# A minibinder for 60S ribosomal protein L22

Target, 60S ribosomal protein L22: MAPTTARSAKNRQQKVTKKYIINASQPANDKIFDVSAFEKFLHDRIKVEGRVGNLGESVQISQVGDGKIEVITHIPFSGRYLKYLTKKFLKKQQLRDWLRVVSASKGVYELRFYNIVQDEAEEDDE

Starting binder, 71 residues: GLEEEIVRLEEEKQALRRERRGYMLLRDRYQKDGSEEAKVKDRETYPKMVAALQRYLAVVKRLEEVRAMLQ

The target site combines a hydrophobic patch (I32, L95, W98 and F113) with the acidic D30 and D97 and a stretch running from Y114 to V117. Binder helix 2 lies across the patch, while helix 1 reaches the target's D97, W98, Y114 and I116.

All structures and binding outcomes here come from computation, and none has been measured. Each step mutates the best design so far, called the parent sequence, and is compared with it.

## Helix 2 and the hydrophobic patch

Step 1 changes L to W at position 53 and Q to W at position 54. This variant is predicted to bind far less tightly than the parent sequence. Binder L53 normally sits among target I32, L95, W98 and F113, while binder Q54 hydrogen bonds to the backbone of target D30. The variant cannot be placed reliably, perhaps because adjacent tryptophans are too bulky here.

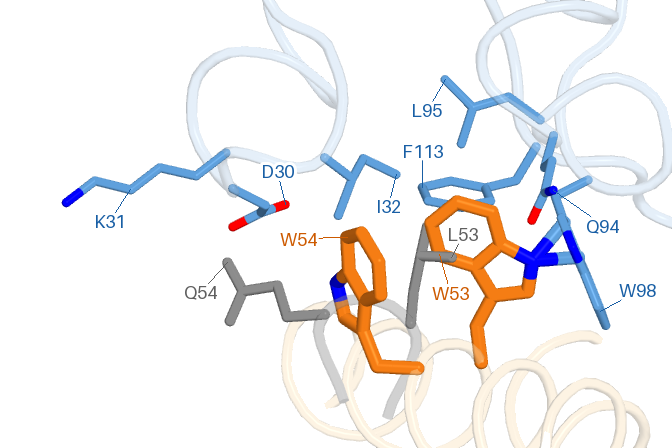
Tryptophans at binder positions 53 and 54 near target D30, I32, L95, W98 and F113, with old side chains gray, new ones orange and target residues blue. Here and below, any dashes link polar atoms that lie close in one sampled model; the discussion ignores those that don't recur across predictions.

Step 2, L to A at position 25 with M to Q at position 49, seems to enhance predicted affinity. Alanine gives up the leucine's contact with target I116, and glutamine rests against target F113 as methionine did. A polar side chain may suit the edge of the patch, but the contacts show no obvious gain. Both mutations enter the parent sequence.

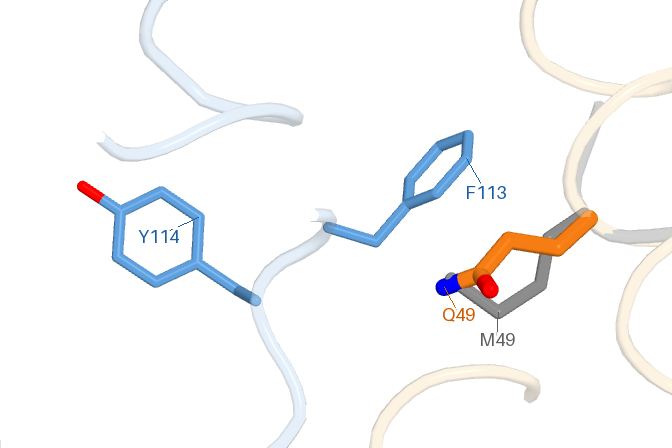
M to Q at binder position 49, beside target F113 and Y114.

Step 3 changes L to V at position 53 and L to I at position 57, a large predicted setback. Binder I57 keeps the leucine's contacts with target I32 and L95, but the shorter V53 no longer reaches L95. Both new residues branch at the beta carbon, which helices tolerate less well than leucine, so fit and helix stability may both suffer.

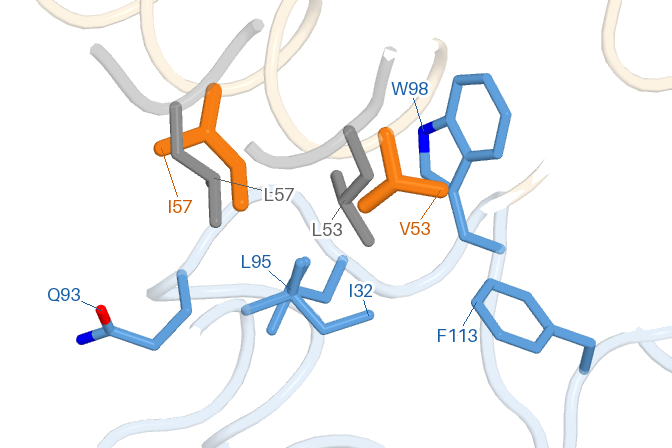
L to V at binder position 53 and L to I at 57, with target I32, L95, W98 and F113.

Step 4 changes D to S at position 28 and Y to W at position 56. Our computational screen predicts essentially unchanged binding. Binder D28 lies against target N115 and I116, whereas serine only grazes N115. Binder W56 meets target W98 as tyrosine did, suggesting that either ring can serve. The parent sequence stays as it is.

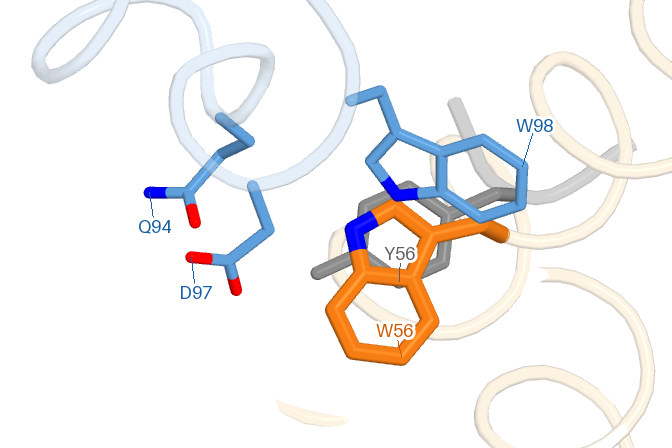
Y to W at binder position 56, near target Q94, D97 and W98.

In step 5, grafting Q to E at position 49 and L to F at position 57 onto the parent sequence greatly loosens its predicted grip. No dependable model of the complex emerges. Glutamate would put a charge beside target F113, and phenylalanine might crowd target I32 and L95, but the two effects cannot be separated.

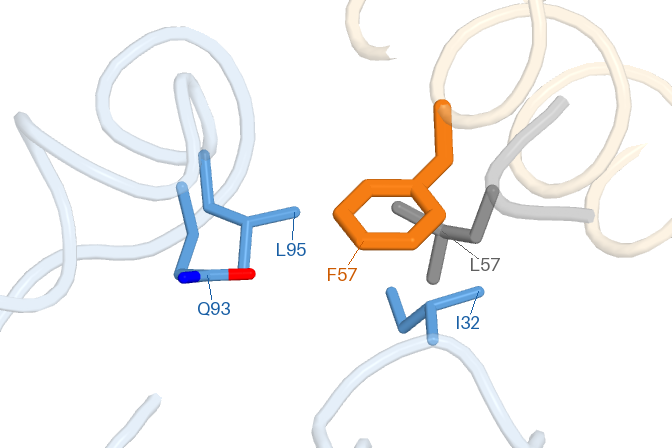
L to F at binder position 57, near target I32, Q93 and L95.

## Helix 1 along target D97, W98 and Y114 to I116

With R to M at position 17 and M to V at position 24, in step 6, the binder appears to bind more tightly in the model. Position 17 trades a salt bridge with target D97 for packing against D97 and W98. Binder V24 touches both target Y114 and I116, where the parent's methionine touches only Y114. The added nonpolar contact plausibly outweighs the salt bridge, since exposed charge pairs often contribute little. Both mutations are carried forward.

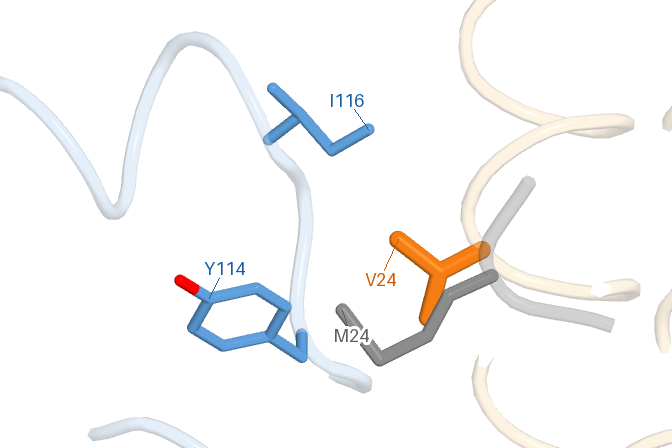
M to V at binder position 24, beside target Y114 and I116.

Step 7 changes L to F at position 16 and V to W at position 24. The variant is expected to bind much less tightly than the parent sequence. Binder position 16 only brushes target W98 either way. Binder W24 keeps target Y114 but loses I116, and elsewhere binder M17 loses target W98 and binder L57 loses target I32. These scattered losses suggest that the large ring shifts the whole binder.

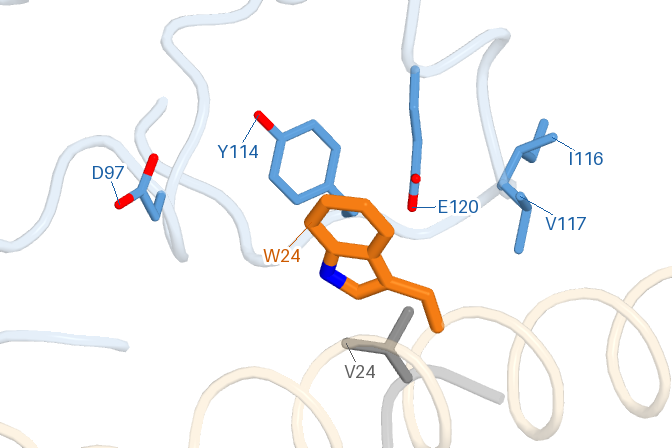
V to W at binder position 24, with target D97, Y114, I116, V117 and E120.

Step 8, R to H at position 20 with Q to E at position 31, seems to diminish predicted affinity. Binder H20 retains the hydrogen bond to the target's D97 backbone and the contact with W98, but no longer lies along D97. Binder E31 loses the glutamine's hydrogen bond to target N115, possibly because a carboxylate cannot donate one as an amide can.

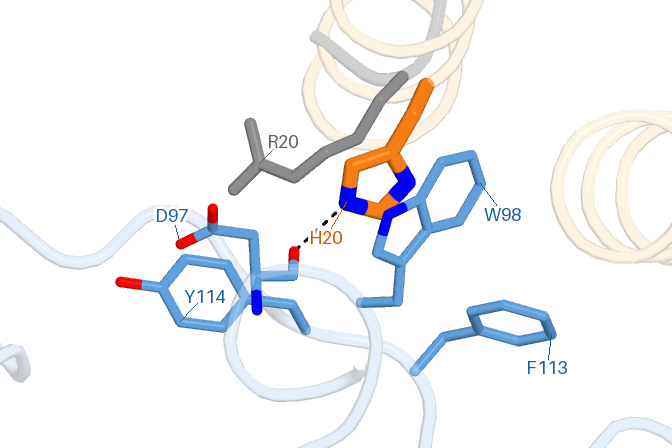
R to H at binder position 20, near target D97, W98, F113 and Y114.

## Around the rim of the patch

Step 9 changes V to I at position 24 and Y to F at position 46, and the prediction is a major setback. Binder I24 keeps target Y114 and I116. Binder F46 still meets target Q26 and F113, but without a hydroxyl it cannot hydrogen bond to target D30. That lost bond is the likeliest cause, although the larger isoleucine may contribute.

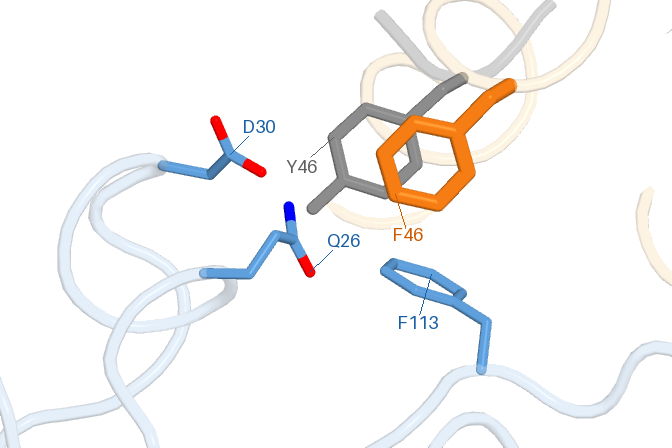
Y to F at binder position 46, with target Q26, D30 and F113.

Step 10 changes R to K at position 20 and A to S at position 52, which the screen predicts will sharply weaken binding. Lysine preserves the charge and the hydrogen bond to the target's D97 backbone, yet stops lying along that residue. Binder M17 also loses target D97 and W98. Binder S52 still touches target W98, though its hydroxyl may suit the ring less well than alanine's methyl group.

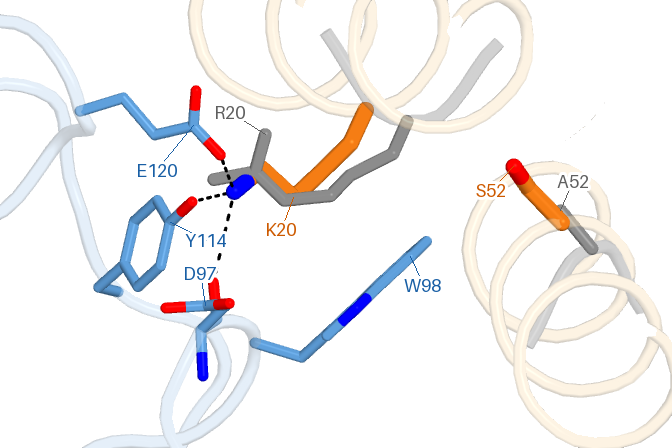
R to K at binder position 20 and A to S at 52, near target D97 and W98.

In step 11, introducing M to V at position 17 and L to M at position 57 leaves the predicted grip about the same. Binder V17 loses target D97 and W98, while the flexible M57 keeps target I32 and L95. Binder L53 gains contact with target L99, and binder E64 gains a hydrogen bond to target Q94, which may offset the loss. Neither mutation is kept.

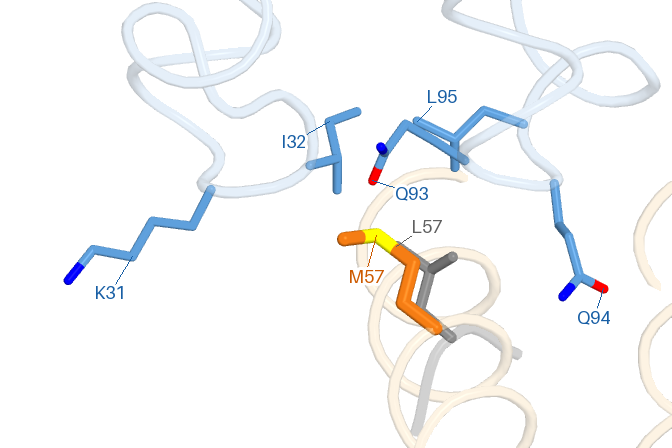
L to M at binder position 57, near target I32, Q94 and L95.

With A to R at position 25 and T to V at position 45, in step 12, the binder is modelled as binding more tightly. Neither position has a persistent target contact before or after, so the contacts do not explain the gain. An effect on the binder's own helices or on long-range electrostatics is possible. Both mutations join the parent sequence.

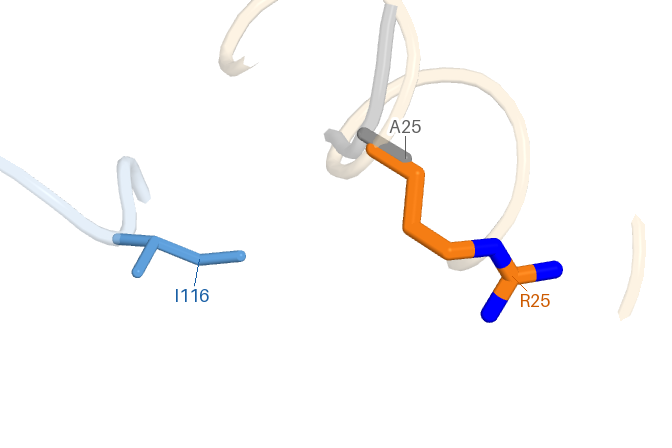
A to R at binder position 25, shown with target I116.

## Position 53 and the middle of the patch

Step 13 changes L to H at position 16 and L to I at position 53, giving a variant predicted to bind far more weakly than the parent sequence. Its placement on the target is uncertain. Binder L16 only skims target W98, whereas L53 sits in the middle of the patch, so the reshaped side chain at 53 is the stronger suspect.

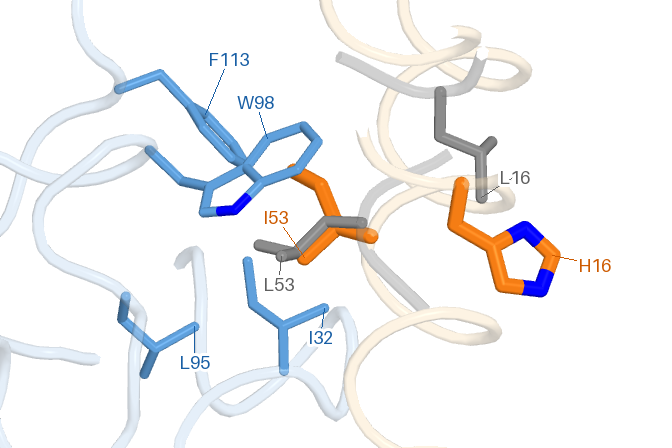
L to I at binder position 53 and L to H at 16, with target I32, L95, W98 and F113.

Step 14, Q to H at position 49 with L to I at position 53, seems to reduce predicted affinity greatly. Binder H49 keeps target F113. Binder I53 retains target I32, W98 and F113 but misses L95, as valine did, and binder V24 loses target Y114 and I116. Leucine and isoleucine are the same size, so this recurring result points to shape, although the isoleucine is never tested alone.

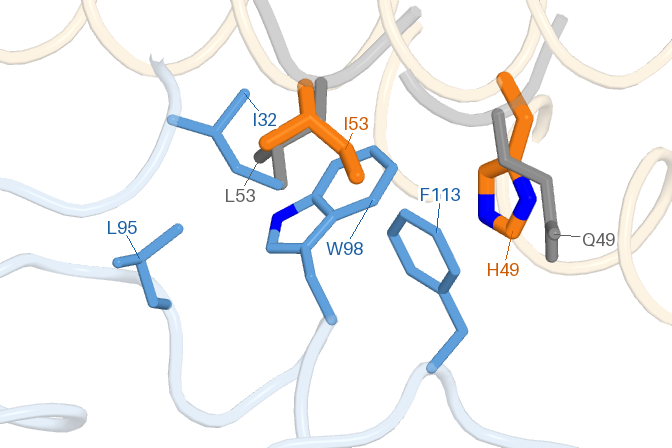
L to I at binder position 53 and Q to H at 49, with target I32, L95, W98 and F113.

Step 15 changes A to G at position 52 and L to H at position 53, a severe setback by prediction. The binder finds no convincing position on the target. Glycine removes the methyl group that touches target W98 and tends to destabilize helices, while histidine would bring a polar ring into the hydrophobic patch.

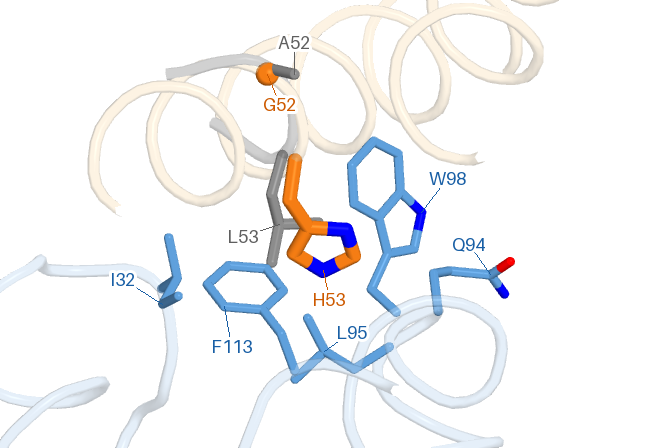
L to H at binder position 53 and A to G at 52, laid onto the earlier design's pose beside target I32, L95, W98 and F113.

## Polar contacts at target D97 and D30

Step 16 changes R to M at position 20 and Q to M at position 54. The screen predicts much weaker binding. Binder M20 still touches target W98 and M54 touches target I32, but the hydrogen bonds to the target backbone at D97 and D30 are gone. Binder M17, V24 and A52 lose target D97, I116 and W98 respectively, although binder L57 gains target Q94. The polar side chains probably help hold the helices in register.

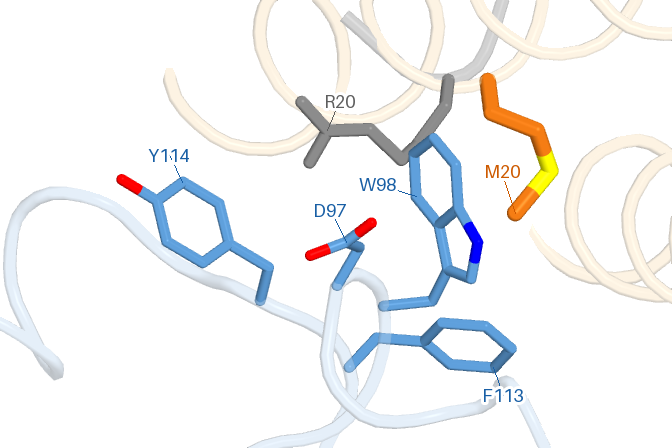
R to M at binder position 20, near target D97, W98, F113 and Y114.

In step 17, putting R to F at position 20 and Y to M at position 46 into the parent sequence markedly loosens its expected grip. The complex cannot be modelled with confidence. Neither new side chain can supply the original hydrogen bond, to the target's D97 backbone or to its D30, so the binder may lose an anchor on each helix.

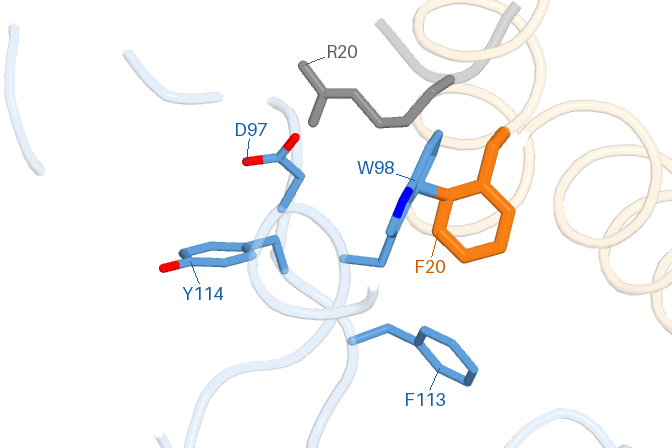
R to F at binder position 20, with target D97, W98, F113 and Y114.

With M to V at position 17 and Y to F at position 56, in step 18, the binder appears in the model to bind about as tightly. Binder V17 again loses target D97 and W98, while F56 keeps W98, suggesting that this tyrosine's hydroxyl is dispensable. Binder R20 exchanges its backbone hydrogen bond for a salt bridge with target D97. The parent sequence is retained.

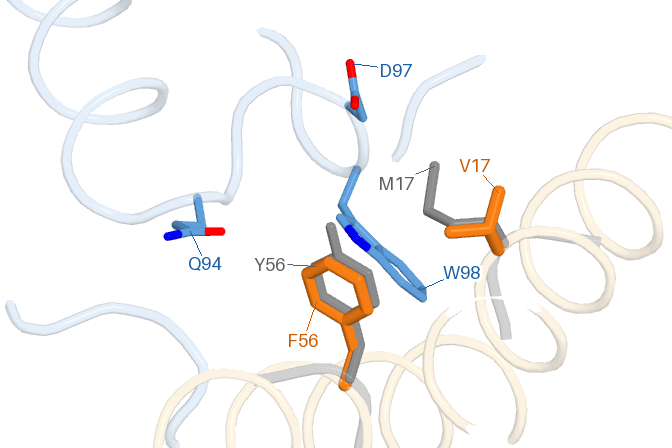
Y to F at binder position 56 and M to V at 17, near target Q94, D97 and W98.

## The resulting design

The best design comes from step 12: GLEEEIVRLEEEKQALMRERRGYVRLRDRYQKDGSEEAKVKDREVYPKQVAALQRYLAVVKRLEEVRAMLQ

It differs from the start by M17, V24, R25, V45 and Q49. Its interface is modelled with confidence, and it is predicted to bind far better than the starting binder.

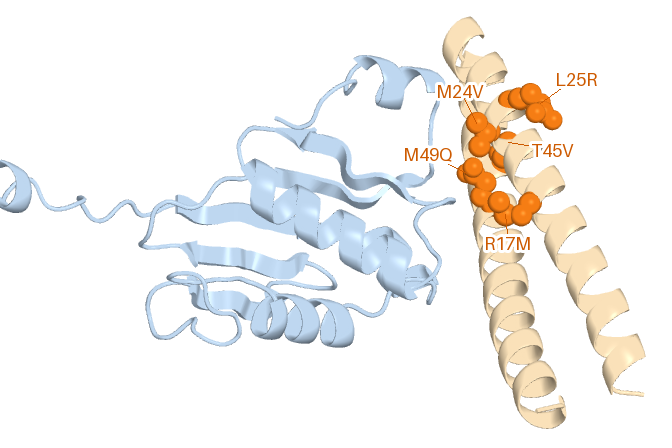
The whole final complex, with the target pale blue, the binder pale orange and side chains that differ from the start as orange spheres.

## What the target wants from a binder

Because the mutations come in pairs, preferences at single positions remain inferences. The predictions favor leucine at binder position 53, fitted among target I32, L95, W98 and F113, and every variant that replaces it fares far worse. Around it they favor alanine at 52 and an aromatic ring at 56 against target W98, and leucine or methionine at 57 against target L95. On helix 1, a compact valine at 24 suits target Y114 and I116.

They also favor polar anchors around this core: binder R20 at target D97, binder Y46 and Q54 at target D30, and perhaps binder Q31 at target N115. Binder position 17 appears more forgiving, accepting methionine or valine.

The changes to avoid, by these predictions, are bulky rings at binder positions 24, 53, 54 and 57, beta-branched or polar residues at 53, and loss of the hydrogen-bonding groups at 20, 46 and 54.